Client: What surface of this Aspergillus ABM domain-containing protein does my minibinder cover?

Target: MAEIHLIATLRPAPGKAAEVHPSHFLPRFALRRSLFTDLQLRQILCETAENVEQLEPSCLTFLLTECRRPDDTIEFKVIERWASQEALEQHQHKSWLRTMYTAFDERDLLAGPEEIEMLKVISGFTTR

Starting binder: MREYTEEDKEDEKEILRLLEILKKMGAEEILYFEGFTSDDIRAMSKKERQIVLKFLRRAVRKN

Computed backbone of the complex, before any changes:
């Protein structure tokens, strides 16, 4: 079976009430819009990456990365490589992954739905 | 104005302590807090300080 390559993109939701308060109630860091959602999302994604590393030997690559945009906002991108479609499907049914998505929803951590891009490898290598 | 309790003061002290530890370690996580002051911490809600504490404790443990 061919390996599966994908990138998942997660965009932290902007900050809420603190952004609209008068200046004496507005924390200065609130001008960064999404600090608290950045922190929570990063932590939950780190925990997921640890679970994948420890519990899913059919995951060949799982890199949690961040992209800082020119407006000082952050996006998280997870670069994934799975041994097979079956391996990816088994991952998608893990209880701790369901817990992760529940936390995103309950805490309103995402600005929009997670974007998943399935990739076809044209050229290159992953290890030497 | 909401009262700033002894618990809030203890949380502020712990946040500052953990930030200093991370600075000395050269940990990349400190970049989330660039320009951060105690005024910023005091302006947080209790929930926001707990979010920060959870993050900082994990960062110190990792490094």

Consultant: Mostly a helical face, where the target's hydrophobic L35, F36 and L39 lie beside R42, Q43 and E50, with E66 and I74 on nearby strands. All structures and binding changes here are computed from modelled interfaces, not measured.

Client: What does F36W do, in the binder loop after helix 2?

Consultant: It underperforms the starting design in silico. The phenylalanine only grazes target L35, and with tryptophan the binder has no reliable placement. The larger ring may be hard to accommodate.

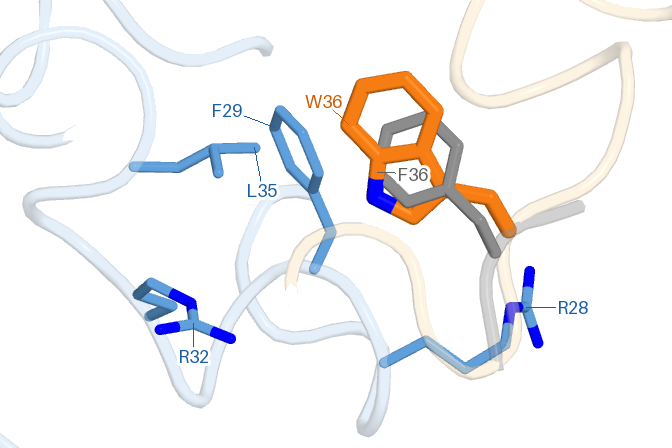
Binder F36W near target R28, F29, R32 and L35, with the old side chain gray, the new one orange and target residues blue. In every panel, a dashed line is a polar contact in that particular model; the description keeps to bonds found in a majority of the models.

Client: And Y32A+D40M, in helices 2 and 3?

Consultant: That variant underperforms badly in silico, and its pose is uncertain. Binder Y32 lies against target L35, D38, L39, R42 and I74 and hydrogen-bonds to R42 and E66, while D40 just brushes target P27. Losing the tyrosine is the likelier cause, though the swaps come together.

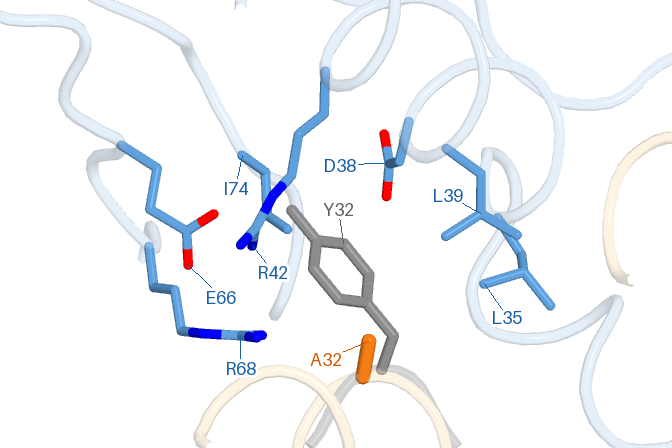
Y32A laid onto the earlier pose, with target L35, L39, R42, E66 and I74.

Client: What about E28D+E34L, in helix 2 and the following loop?

Consultant: In silico, the pair underperforms. Binder E28 forms a salt bridge with target R42 that aspartate loses, probably for lack of reach. Position 34 makes no lasting contact either way.

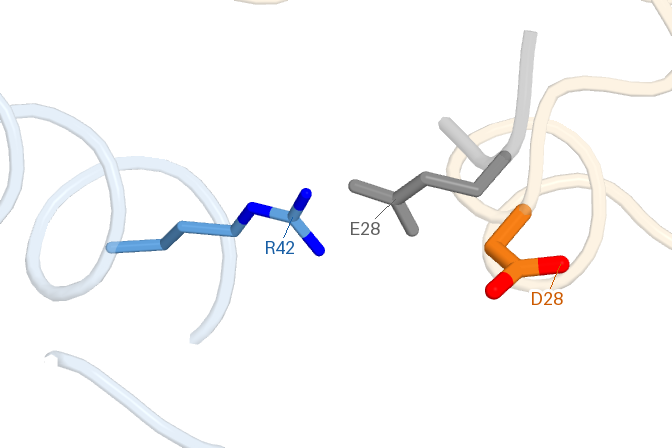
E28D beside target R42.

Client: How does L31S fare, in helix 2?

Consultant: It outperforms in silico and becomes the incumbent. Leucine hardly meets target R68, whereas the serine's backbone hydrogen-bonds to target R32, and binder D40 now rests against target R28. The smaller side chain may let the binder settle closer.

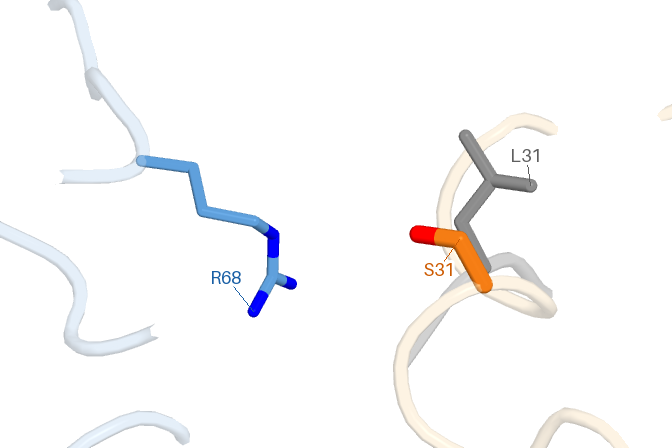
L31S near target R68.

Client: Suppose we add Y32E+D40E?

Consultant: This underperforms the incumbent by a wide margin in silico, with no dependable docking. Glutamate cannot supply Y32's aromatic surface and may repel target E66. Lengthening D40 could also disturb its hydrogen bond to the backbone of target R28.

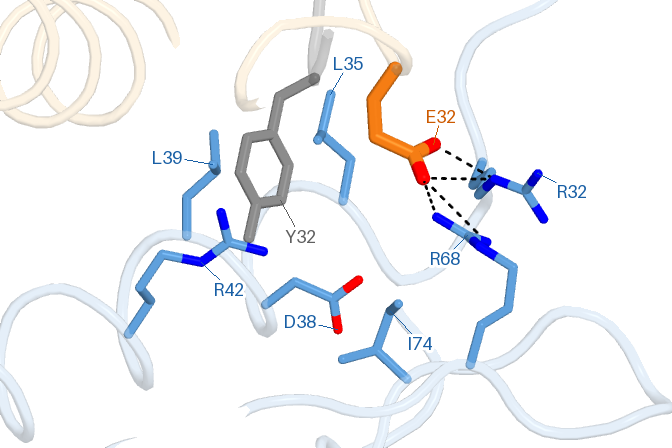
Y32E among target R32, L35, D38, L39, R42 and I74.

Client: And Y32H+I51L+R58Q, which also involves helix 4?

Consultant: It heavily underperforms in silico, leaving the pose unresolved. Histidine is shorter than tyrosine, leucine reshapes I51's fit against target F36, L39 and Q40, and glutamine lacks the charge R58 offers target E50. Any of these could matter.

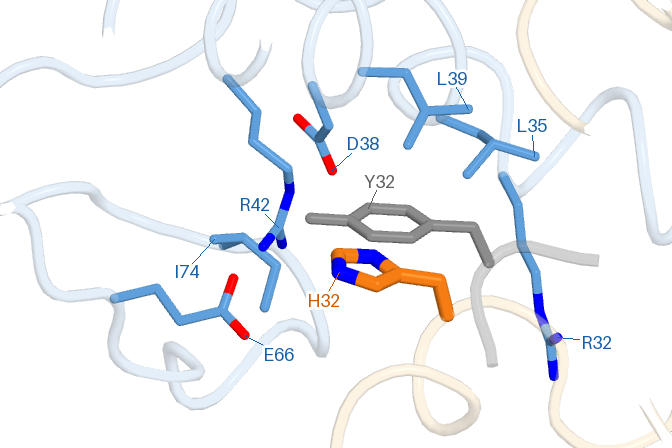
Y32H among target L35, L39, R42, E66 and I74.

Client: What happens with E29W+M44I+E48I?

Consultant: The variant underperforms severely in silico and cannot be placed reliably. In helix 2, E29W removes a salt bridge to target R42. The binder's loop residue M44 touches target F29 and F36, and E48 in helix 4 also touches that F36. Branched isoleucines may fit less well than those flexible chains.

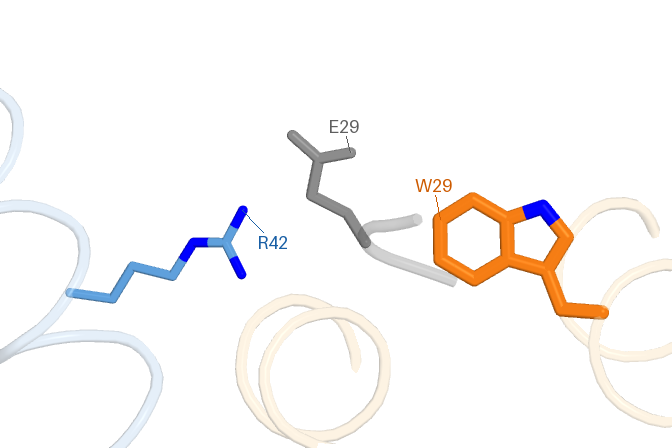
E29W laid onto the earlier pose, beside target R42.

Client: How about F36R+I51R?

Consultant: In silico it underperforms drastically, with no trustworthy pose. In the incumbent, binder F36 nestles against target R28, F29 and L35, and I51 covers target F36 and L39. Burying charges on these largely oily patches is probably costly.

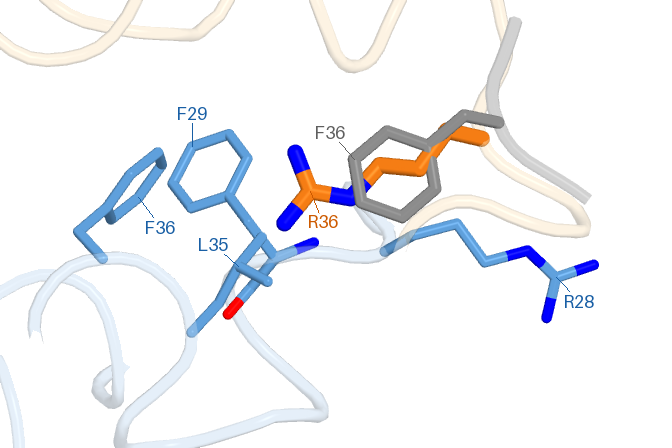
Binder F36R laid onto the earlier pose, with target R28, F29, L35 and F36.

Client: And E48Q+K54R, both in helix 4?

Consultant: Together they underperform in silico. Q48 keeps the contact with target F36, and R54 trades lysine's packing on target Q43 for a salt bridge to E47. Elsewhere, binder E28 loses target R42, and Y32 shifts from target I74 toward E66, which may outweigh the new bridge.

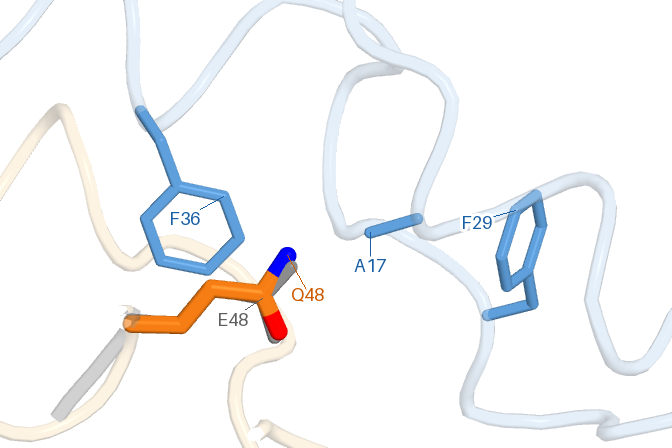
E48Q near target A17, F29 and F36.

Client: What of E29D+F36W+F55Y?

Consultant: That set underperforms sharply in silico. Both binder salt bridges to target R42, from positions 28 and 29, disappear. In helix 4, Y55 keeps target L39 but loses phenylalanine's contact with R42, while W36 retains the old neighbours. I suspect the losses around R42.

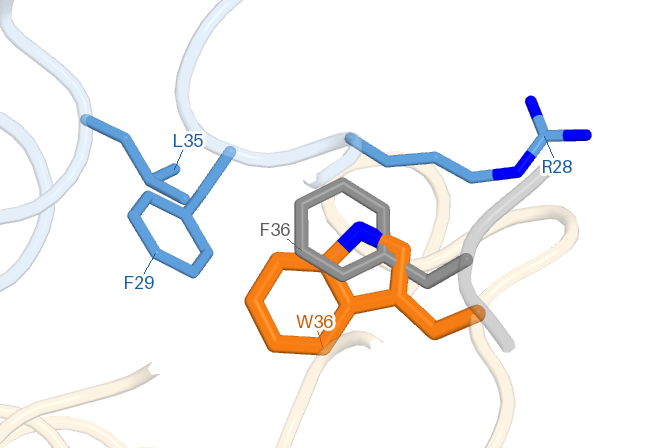
Binder F36W against target R28, F29 and L35.

Client: And Y32K+K54F+R58Q?

Consultant: It greatly underperforms in silico. Binder K32 keeps target L35 and pairs with D38, but gives up tyrosine's hydrogen bonds and puts positive charge beside R42, whose bridges to binder E28 and E29 vanish. F54 adds target C46 to its Q43 contact, while Q58 loses target E50.

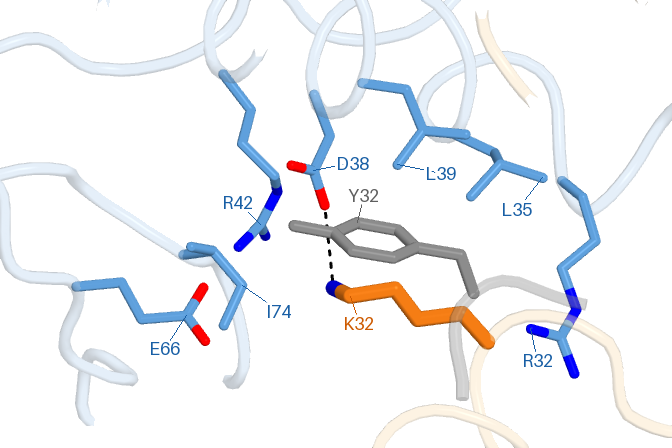
Y32K among target L35, D38, L39, R42 and E66.

Client: What does K54L do alone?

Consultant: It underperforms in silico. Leucine still leans on target Q43, binder D40 loses its packing against target R28, and a like-charge approach of binder E28 to target E66 eases. These contacts give no clear explanation, though lysine may better suit the acidic target E47 nearby.

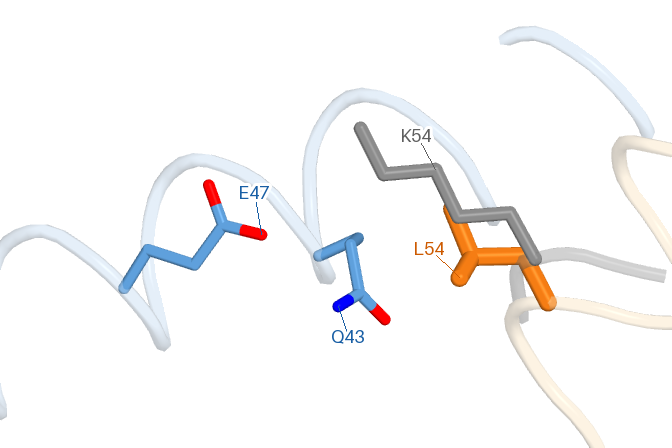
K54L beside target Q43 and E47.

Client: How does M1S+L19M+T37D do?

Consultant: This variant outperforms in silico, so all its swaps join the incumbent. They sit at the N-terminus, in helix 1 and in the loop before helix 3. None touches the target steadily before or after, so contacts don't explain the gain.

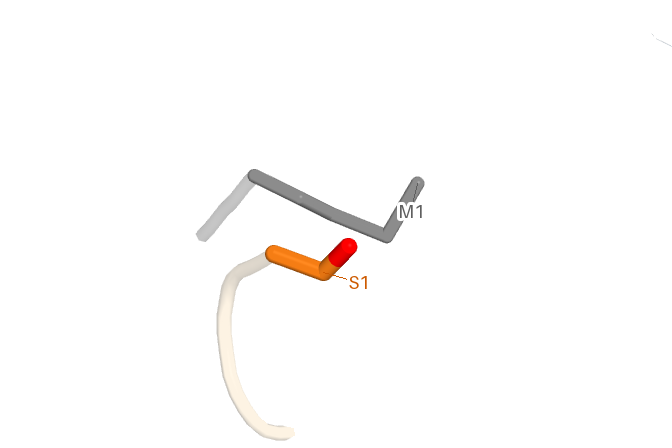
M1S, with no target residue close enough to draw.

Client: And E29I?

Consultant: The swap underperforms in silico. Isoleucine still touches target R42 but cannot form glutamate's salt bridge, suggesting that packing alone is a poor substitute here.

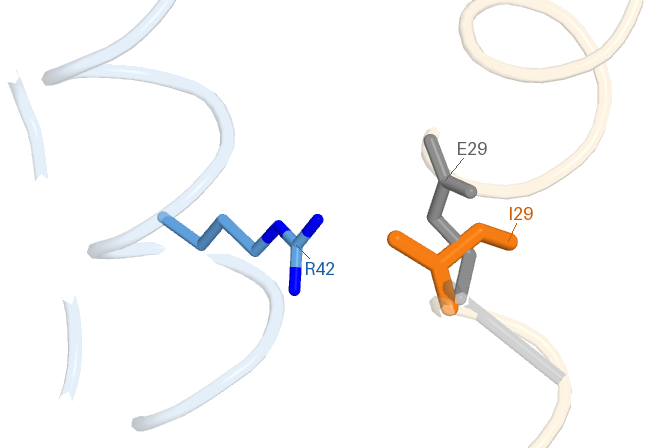
E29I beside target R42.

Client: What about R58G+K62R, toward the end of helix 4?

Consultant: The pair outperforms in silico and is carried forward. Glycine surrenders R58's bridge to target E50 and most of its contact with Q43. However, R62 hydrogen-bonds to target Q43 and rests on C46, where lysine had no stable contact. Binder R61 takes over target E50, and binder K54 pairs with target E47. Removing one long side chain may make room for others, but neither swap is tested alone.

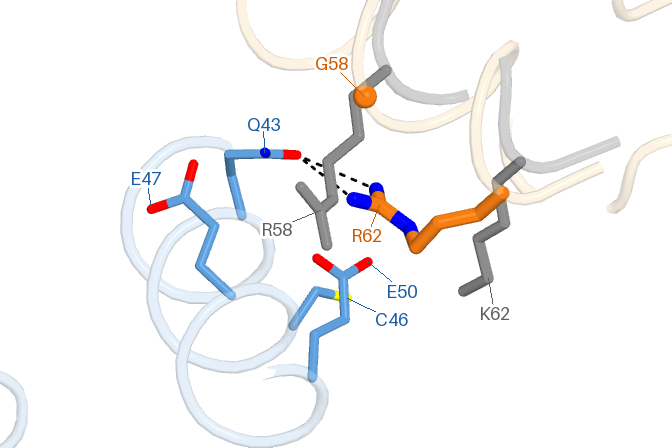
R58G+K62R with target Q43, C46, E47 and E50.

Client: And D40Y+I51N+R62E?

Consultant: In silico, it underperforms enormously, and the binder's position becomes uncertain. Tyrosine replaces the small acid holding target R28, asparagine puts a polar group against target F36 and L39, and glutamate brings negative charge near target E47 and E50. Each is a plausible cause.

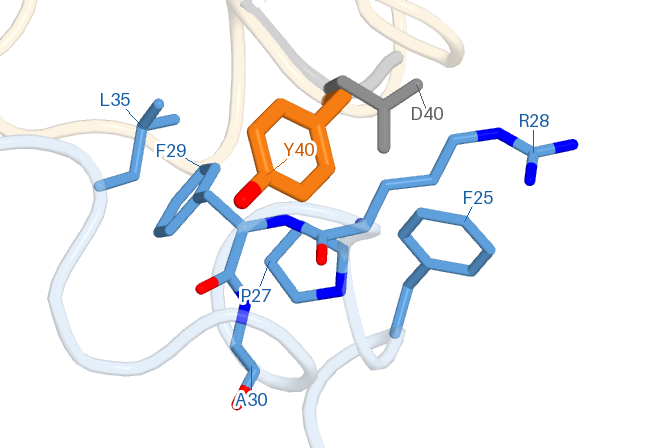
D40Y laid onto the earlier pose, with target F25, P27, R28 and F29.

Client: What about E29Q+S31P+V52R?

Consultant: It underperforms by a long way in silico, without a convincing pose. Glutamine removes a charge facing target R42, and proline may distort helix 2 where S31 now only skims target R32. In helix 4, arginine replaces a valine resting on target F36. Their effects can't be separated.

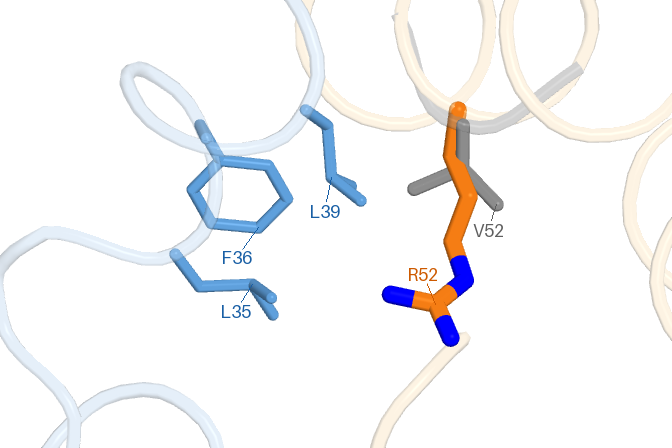
V52R laid onto the earlier pose, with target L35, F36 and L39.

Client: Which design comes out best?

Consultant: The one carrying M1S+L19M+L31S+T37D+R58G+K62R. It far outperforms the start in silico, with a confidently predicted interface.

Final binder: SREYTEEDKEDEKEILRLMEILKKMGAEEISYFEGFDSDDIRAMSKKERQIVLKFLRGAVRRN

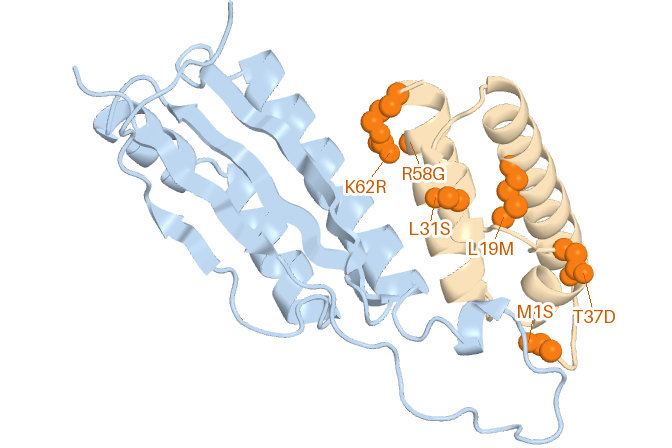
The final complex, with the target pale blue, the binder pale orange and side chains that differ from the start as orange spheres.

Client: So what does this target want from a binder?

Consultant: The predictions favor a hydrophobic centre with matched charges around it. Binder Y32 offers a ring to target L35, L39 and I74 and hydrogen bonds to R42 and E66. Every variant replacing it fares far worse, though each includes other swaps. Binder F33, F36, M44, I51, V52 and F55 provide nonpolar cover for target F29, L35, F36 and L39.

At the edges, they favor binder glutamates at 28 and 29 for target R42, serine at 31, and aspartate at 40 for target R28. Binder K54, R61 and R62, alongside a small residue at 58, suit target Q43, C46, E47 and E50. They argue against shortening or neutralizing those glutamates, putting tryptophan at binder 36 or leucine at 54, and placing charged or polar side chains on the hydrophobic patch.